Client: Which surface of the target does this antibody Fv cover? The target is a HicB family antitoxin from a Mesorhizobium type II toxin-antitoxin system, possibly just one domain of it.

Target sequence: MAAERGSLICHGFRTAIDEEGMRATRYVPLINGHTGSWRVWFPDVPSFVAVGPTAADALRDAFGAVADRLDYCEAEDLPAPDPRTIDELLDDPEVKVHLSVGAKLVEM

Starting binder: VH: QVQLQQSGAELVKPGASVKLSCKASGYTFKSYFMNWVRQRPEQGLEWIGWILPRLDITQYNEKFKGKATLTTDTSSSTAYMQLSRLTSEDSAVYFCAREKNFDAMEYWGQGTLVTVSA VL: DIVMTQSPATLSVTPGDRVSLSCRASQSVSRRLHWYQQKSHESPRLLIKYANKLESGIPSRFSGSGSGSDFTLSINSVEPEDVGVYYCQNVKKSPTTFGAGTKLELK

Predicted complex (target, then binder):
């Protein structure tokens, strides 16, 4: 994966931050795959895909990558992407394409 | 007012099994990981595994595969850990701890003492 | 498994002292490291997430620093209530692993 500039990977509007600030756990991931080859990414956090042999491994790497991205955005004083709810994501045409080919939004 | 209430102390004989419980309240039970952590006398913390009820997935520390089995009862918001084929090395305090999406163990139960004695 | 090595094993202090506790990972964990405090006969308490993010409700005398494989927990003016054992935790890779702990005690 080519390195991304801060403004490209921190794209989005800054929103109200809760007491603990912007946290990776607020983002809803998409997951797709099968035994031995799982992929996890986030509609609201562009430019990466976590891959792992189990769903648990891929999910761990995905949330870790988002946490790293948020730390980078904070360090560069750049906005973080706004996390959308599952209902909002279900209305997104790009998300619908992924769902149509077997991806699932991880219900949290 | 998240609370994790663990079952009482257990005194068991070698070779037996025990099932520990961790009853959760104050949050949406199925949406959080429930971790289990062992602390043997005068020793540090060892992660046993976690279970996420919403996706019905678990992950175990390899050291505890075959020893520990994690389950939940979503209707009672209770997580369980069964420990089998107990030996004196299994004598310890066992904690449950809640975690959101690979973040951190923010809330811990009070611990359950298990003593394995002949 | 990622081995977390904490030093010193025991640290004897006087209230008001500034102290630093070390945690070293056997391979890089980036910033995916947490710190916990455990007082005698209590459950562990989360202090710091992701190397330097102070958990809500934790006194500001606690701070964390480091990235990669070398991390530090600092207490800028120790209070008697800070007595206990401090653990670092790798959260980069499974299995999540803890250091052996640093026991903080009063002289």
């Amino acid at each position: 994966m080519a390195a991304e500039r801060g403004s490209l990977i921190c794209h989005g509007f800054r929103t109200a931050i809760d007491e603990e600030g912007m946290r990776a756990t607020r983002y809803v991931p998409l997951i797709n795959g099968h035994t031995g080859s799982w992929r996890v990414w986030f509609p609201d956090v562009p430019s990466f895909v976590a891959v792992g042999p189990t769903a648990a491994d891929a999910l761990r790497d995905a949330f870790g990558a988002v946490a790293d991205r948020l730390d980078y955005c904070e360090a560069e004083d750049l906005p973080a992407p706004d996390p959308r709810t599952i209902d909002e994501l279900l209305d997104d045409p790009e998300v619908k394409v992924h769902l149509s080919v077997g991806a699932k939004l991880v219900e949290m | 007012q998240v609370q994790l209430q663990q079952s009482g102390a257990e005194l068991v004989k070698p070779g037996a099994s025990v099932k520990l419980s961790c009853k959760a309240s104050g949050y949406t039970f199925k949406s959080y990981f429930m971790n289990w952590v062992r602390q043997r006398p005068e020793q540090g913390l060892e992660w046993i595994g976690w279970i996420l009820p919403r996706l019905d997935i678990t992950q175990y520390n390899e050291k505890f595969k075959g020893k520990a089995t994690l389950t939940t009862d979503t209707s009672s918001s209770t997580a369980y850990m069964q420990l089998s084929r107990l030996t004196s090395e299994d004598s310890a305090v066992y904690f449950c701890a809640r975690e959101k999406n690979f973040d951190a163990m923010e809330y811990w139960g009070q611990g359950t003492l298990v003593t394995v004695s002949a | 498994d990622i081995v977390m090595t904490q030093s010193p094993a025991t640290l004897s202090v006087t209230p008001g002292d500034r102290v630093s506790l070390s945690c070293r990972a056997s391979q890089s964990v980036s910033r995916r490291l947490h710190w916990y405090q455990q007082k005698s006969h209590e459950s562990p308490r989360l202090l710091i997430k992701y190397a330097n993010k102070l958990e809500s409700g934790i006194p500001s005398r606690f701070s964390g620093s480091g990235s990669g494989s070398d991390f530090t927990l600092s207490i800028n003016s120790v209070e008697p209530e800070d007595v206990g054992v401090y653990y670092c935790q790798n959260v980069k890779k499974s299995p999540t692993t803890f250091g052996a702990g640093t026991k903080l005690e009063l002289k």

Consultant: It covers a helical face, roughly A56 to E74, that mixes hydrophobic and charged residues, along with T25 and the C-terminal tail, V106 to M108. All structures and binding outcomes here are computed, not measured. H: and L: mark the binder's heavy and light chains, and unprefixed residues are the target's. Numbering runs sequentially along each chain.

Client: Would swapping the starting design for one with H:R54→W and H:F102→L improve our hit?

Consultant: No, the prediction is a large setback. Originally, H:R54 hydrogen-bonds to the backbone of E107, while H:F102 in CDR-H3 rests against L59, R60 and F63. The mutant has no reliable docking arrangement, and either mutation could be responsible.

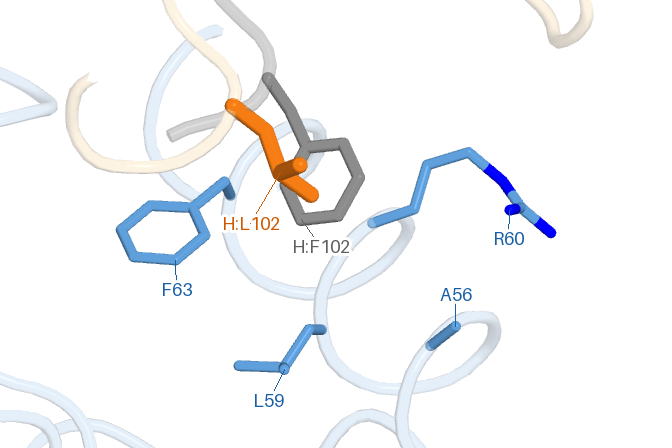
H:F102→L, with the old side chain in gray, the new one in orange, and target A56, L59, R60 and F63 in blue. Dashes in these pictures mark polar contacts in a single prediction; a bond that most other predictions lack is treated as absent in the text.

Client: Would you expect L:R31→K to destabilise the complex?

Consultant: No, predicted stability stays about the same. The CDR-L1 arginine forms a salt bridge with D71, whereas lysine finds no lasting partner. Elsewhere, H:L52 gains contact with M108. That bridge seems dispensable, but with no clear gain, the starting design stays.

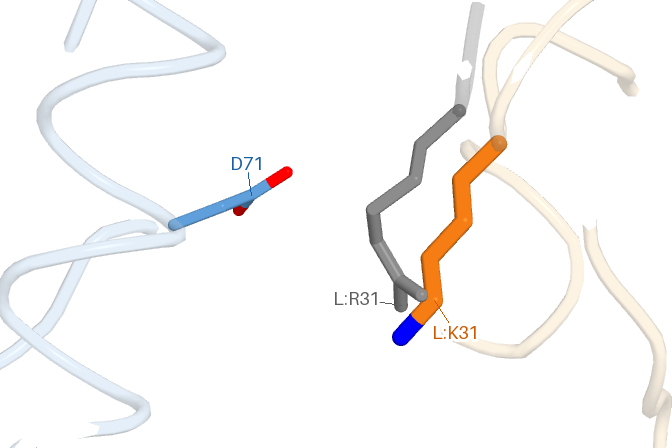
L:R31→K, shown with target D71.

Client: Should H:E106→R with L:S30→D bind worse than the best design so far?

Consultant: No, it is predicted to bind about as well. H:E106 has no stable contact, while the arginine hydrogen-bonds to the backbones of E19 and E20, and H:R98 gains a salt bridge to E20. L:S30 grazes D68, and the aspartate loses that touch. Extra contacts need not add up to a better design, and neither mutation is kept.

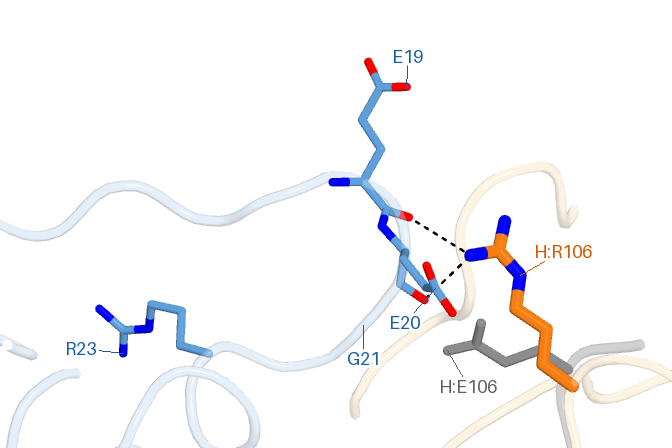
H:E106→R, shown with target E19, E20, G21 and R23.

Client: Does H:F102→Q make the binder stick better?

Consultant: No, predicted binding is far worse. The aromatic ring that lies against L59, R60 and F63 gives way to a polar amide, and the binder can no longer be placed with confidence. I infer that this patch needs a broad nonpolar surface to cover it.

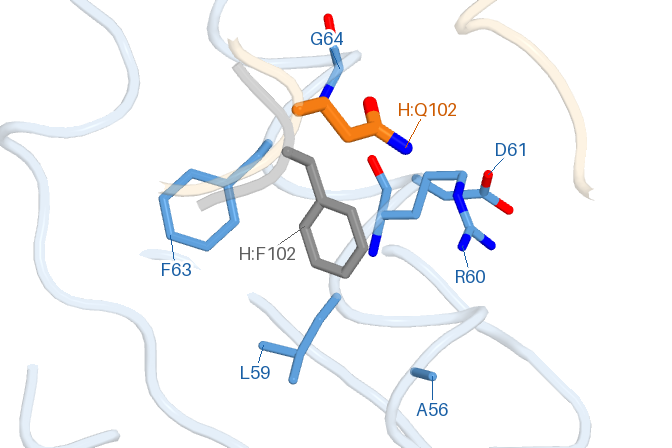
H:F102→Q laid onto the earlier pose, with target residues including L59, R60 and F63.

Client: Would switching to H:F102→R improve our hit?

Consultant: No, it is another large predicted setback, with no dependable bound structure. Arginine is large and has a flat end, but it is charged and flexible. Size alone apparently cannot replace the phenylalanine against L59 and F63, and a positive charge may sit poorly beside R60.

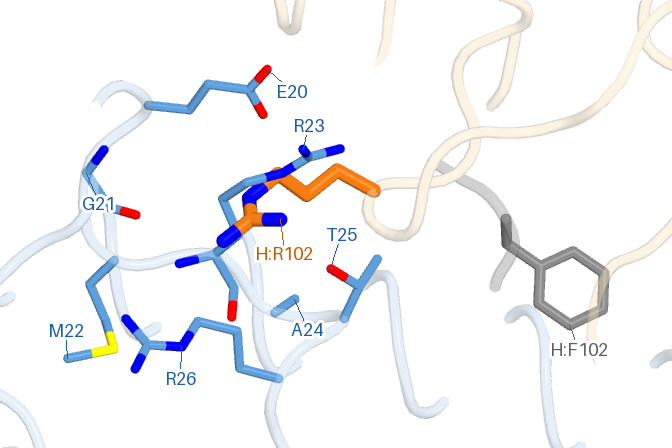
H:F102→R laid onto the earlier pose, with target residues E20 through R26.

Client: Would H:Q59→K together with H:F102→I destabilise the complex?

Consultant: Yes, severely, according to the prediction. H:Q59 normally hydrogen-bonds to both D57 and R60, and lysine might suit the acid while repelling the arginine. Isoleucine keeps H:102 hydrophobic but lacks the flat ring. The mutant's placement is too uncertain to read contacts from, and the two effects cannot be separated.

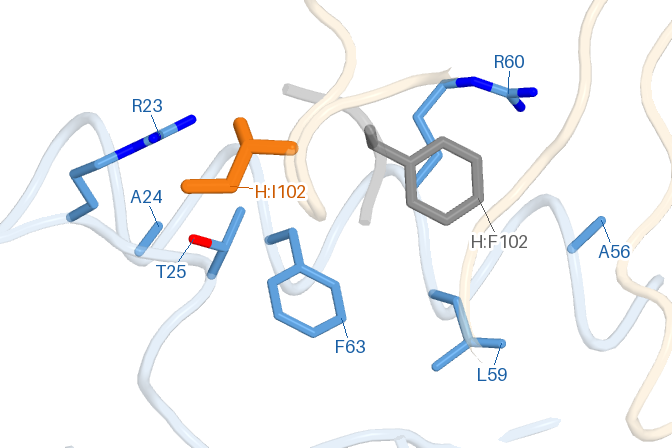
H:F102→I laid onto the earlier pose, with target residues including T25, L59, R60 and F63.

Client: We are deciding what to keep, so should H:K100→V bind worse than the best design so far?

Consultant: Yes, it is expected to bind far worse. H:K100 in CDR-H3 lies against T25, and with valine no convincing complex emerges. A short, branched side chain may fail to reach T25, or may reshape the loop that carries H:F102.

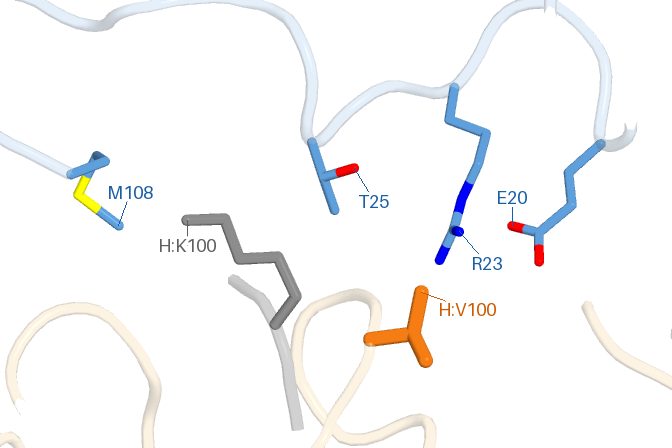
H:K100→V laid onto the earlier pose, with target E20, R23, T25 and M108.

Client: In your view, does L:Y50→L make the binder stick better?

Consultant: No, modelled binding stays roughly where it was. The CDR-L2 tyrosine leans on A67, whereas leucine makes no persistent contact. Meanwhile, H:I57 picks up A56. The tyrosine's contact appears to be a minor one, and the mutation is not carried forward.

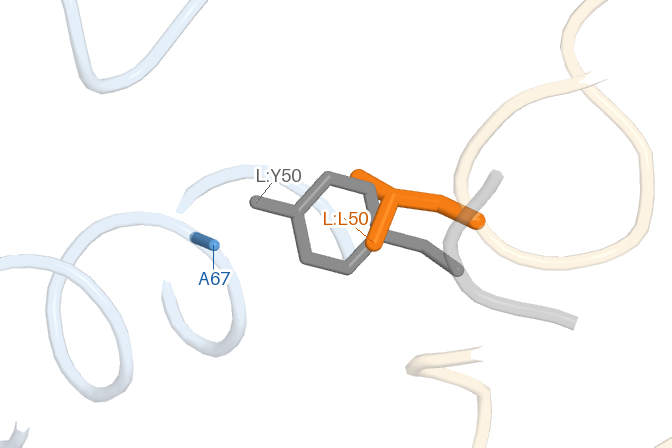
L:Y50→L, shown with target A67.

Client: Would adopting L:S94→D improve our hit?

Consultant: No, it is predicted to be a lateral change. The CDR-L3 serine only brushes R60. Aspartate sits against that arginine but also comes near the like charge of D57, and both the H:Q59 hydrogen bond to R60 and the L:Y50 contact with A67 disappear. H:S31 gains contact with M108. Gains and losses plausibly cancel, so serine stays.

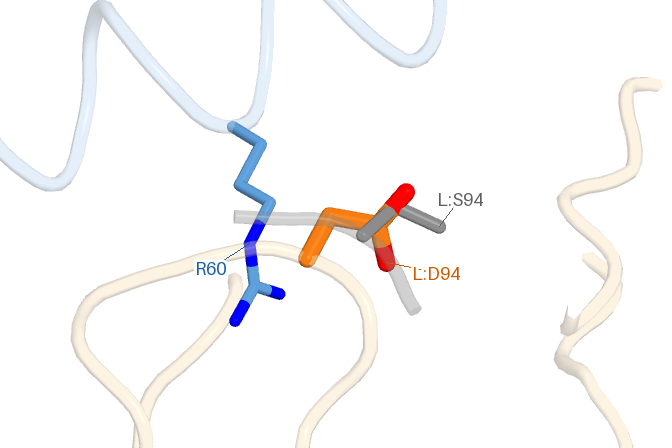
L:S94→D, shown with target R60.

Client: Would you expect L:R31→N with L:R32→Q to destabilise the complex?

Consultant: Yes, the complex is predicted to be greatly destabilised. L:R31 pairs with D71, while L:R32 pairs with D68, lies over G64 and hydrogen-bonds to its backbone. With two neutral amides there is no trustworthy pose. Removing both positive charges opposite this acidic stretch is a likely cause.

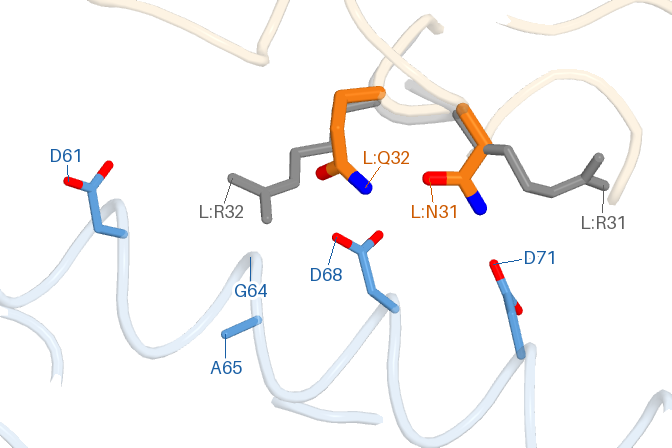
L:R31→N and L:R32→Q laid onto the earlier pose, with target residues including G64, D68 and D71.

Client: Should L:R32→N alone bind worse than the best design so far?

Consultant: Yes, far worse in the prediction, again without a settled pose. Glycine's lack of a side chain leaves the helix backbone accessible at G64, and arginine can reach it while also pairing with D68. Asparagine is short and neutral, so it probably cannot do both jobs. Keeping L:R31 does not compensate.

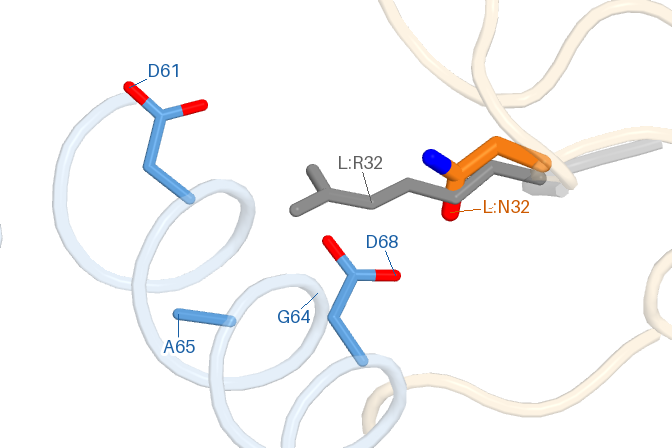
L:R32→N laid onto the earlier pose, with target D61, G64, A65 and D68.

Client: Does L:V91→T make the binder stick better?

Consultant: Yes, it improves predicted binding, and this becomes the best design so far. Threonine replaces a methyl with a hydroxyl in CDR-L3, but both residues only skim R60, so local contacts don't explain the gain. Elsewhere, H:L52 meets M108 and H:N101 hydrogen-bonds to the M108 backbone, while L:K53 loses its bridge to D71. The binder may be seated a little differently.

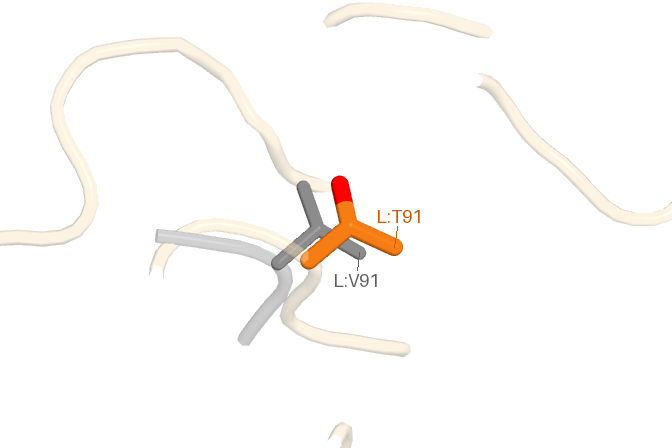
L:V91→T, with no target residue close enough to be drawn.

Client: Would adding H:R54→S to that design improve our hit?

Consultant: Yes, it is a predicted improvement, and it is carried forward with L:V91→T. Serine in CDR-H2 keeps the hydrogen bond to the E107 backbone and also nestles against that residue. H:K30 gains a salt bridge to E107 and H:S31 touches it too, though H:K100 and H:N101 lose contacts with M108. The smaller side chain may let CDR-H1 approach the glutamate.

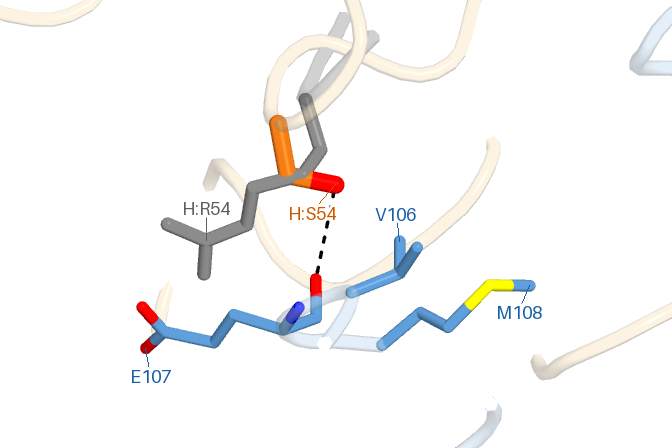
H:R54→S, shown with target V106, E107 and M108.

Client: Would you expect H:F33→L with L:R32→K to destabilise the complex?

Consultant: No, the complex is predicted to be stabilised, and both mutations join the best design so far. Lysine preserves the arginine's contacts with G64 and D68, which fits a need for length and positive charge. Leucine in CDR-H1 gives up the phenylalanine's contact with M108. Elsewhere, L:Y50 meets A67 and L:K53 regains D71, while H:K100 loses packing against T25 and a hydrogen bond to M108, and H:L55 leaves K104. Neither mutation can be credited alone.

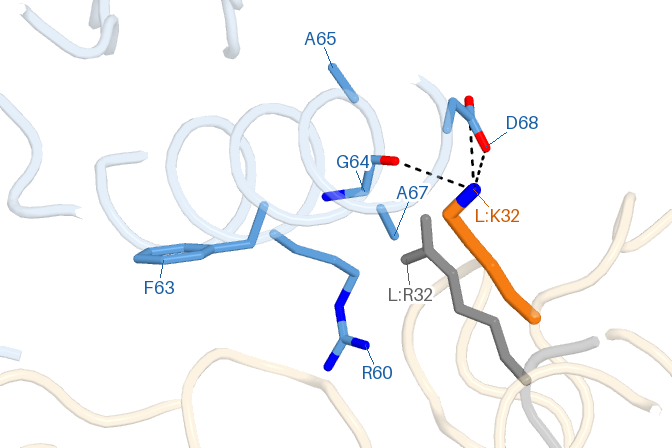
L:R32→K, shown with target residues including G64, A67 and D68.

Client: Should H:T28→R bind worse than the best design so far?

Consultant: No, the computed binding is about the same. Threonine in CDR-H1 hardly reaches E107, whereas arginine lies against it and forms a salt bridge. However, H:K30 loses its own bridge to E107. One partner seems simply to replace another, and the mutation is not kept.

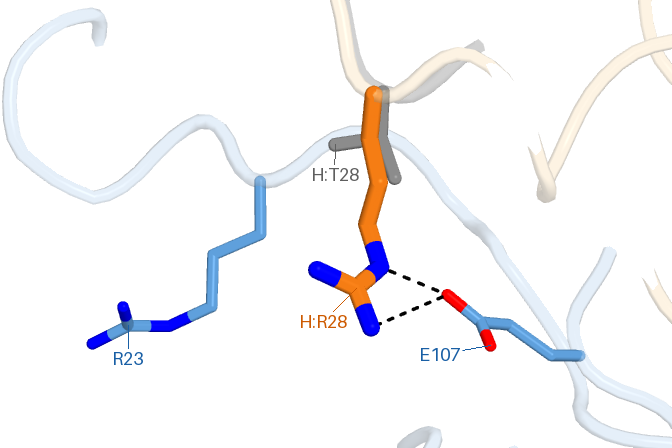
H:T28→R, shown with target R23 and E107.

Client: Does H:K30→R give the binder a better grip?

Consultant: No, predicted binding is roughly unchanged. Lysine and arginine both rest against E107 and form a salt bridge with it. Either long, positive side chain appears to serve, so lysine stays.

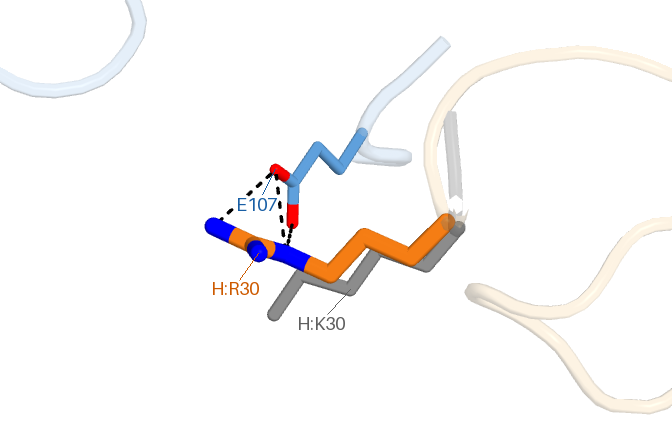
H:K30→R, shown with target E107.

Client: Would trading the best design so far for the H:L55→V variant improve our hit?

Consultant: No, it is a sideways move in the prediction. Leucine and valine both make hydrophobic contact with V106, suggesting that this CDR-H2 position tolerates a shorter side chain. Leucine is retained.

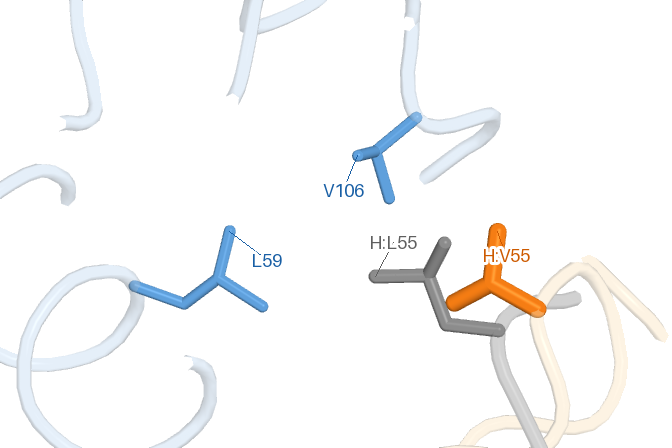
H:L55→V, shown with target L59 and V106.

Client: Would you expect L:S30→Y with L:R31→Y to destabilise the complex?

Consultant: Yes, the modelled complex is less stable, so neither is kept. The serine's glancing contact with D68 and the arginine's bridge to D71 vanish, and neither tyrosine holds on to the target. L:Y50 also loses A67, although H:L33 gains M108 and H:I57 gains A55 and A56. Since L:R31→K loses the same bridge without evident cost, reduced positive charge or added bulk is a likelier cause than the bridge itself.

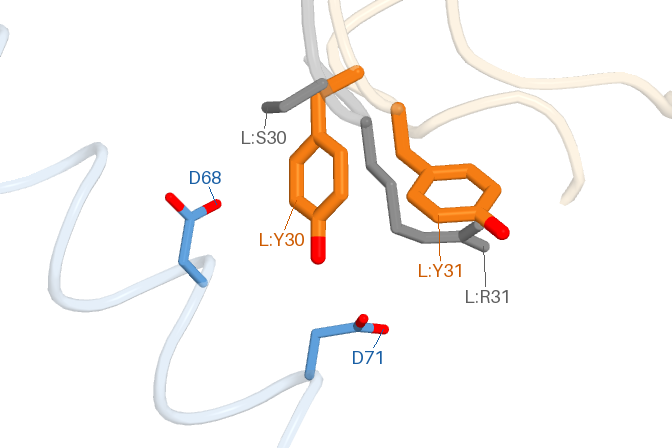
L:S30→Y and L:R31→Y, shown with target D68 and D71.

Client: Which design comes out best overall?

Consultant: The one carrying L:V91→T, H:R54→S, H:F33→L and L:R32→K. It is predicted to bind far better than the starting design, and its interface is modelled with confidence.

Final binder: VH: QVQLQQSGAELVKPGASVKLSCKASGYTFKSYLMNWVRQRPEQGLEWIGWILPSLDITQYNEKFKGKATLTTDTSSSTAYMQLSRLTSEDSAVYFCAREKNFDAMEYWGQGTLVTVSA VL: DIVMTQSPATLSVTPGDRVSLSCRASQSVSRKLHWYQQKSHESPRLLIKYANKLESGIPSRFSGSGSGSDFTLSINSVEPEDVGVYYCQNTKKSPTTFGAGTKLELK

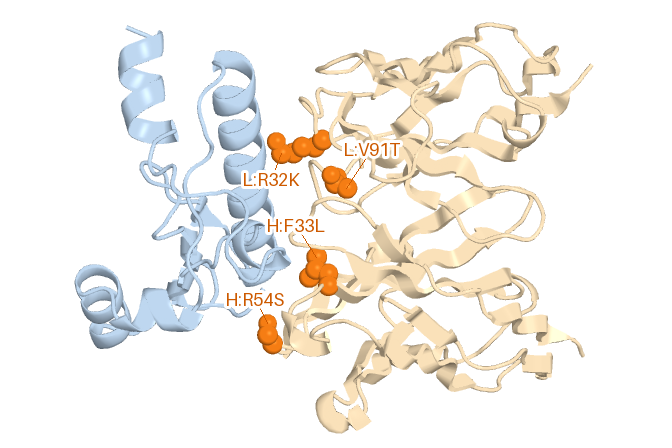
The whole final complex, with the target in pale blue, the binder in pale orange, and the side chains that differ from the start as orange spheres.

Client: What does this target want from a binder?

Consultant: The predictions favor phenylalanine at H:102, covering L59, R60, F63 and M108, and a long, positive side chain at L:32, reaching both the G64 backbone and D68. They also favor lysine over valine at H:100, beside T25. Around this core, L:R31 and L:K53 face the acidic D71 and E74, H:Q59 hydrogen-bonds to D57 and R60, and H:W50 covers A56.

At the target's tail, they favor a small, polar serine at H:54, with lysine or arginine at H:30 for E107 and leucine or valine at H:55 for V106. Threonine is preferred to valine at L:91 for unclear reasons, and leucine at H:33 is supported only alongside lysine at L:32.

The predictions argue against polar or charged replacements at H:102, and its aliphatic replacements, seen only in paired mutations, fare badly too. They also disfavor a short, neutral residue at L:32 and tyrosines together at L:30 and L:31. Extra charged contacts at the rim bring no clear predicted gain, as when a new salt bridge merely displaces an existing one.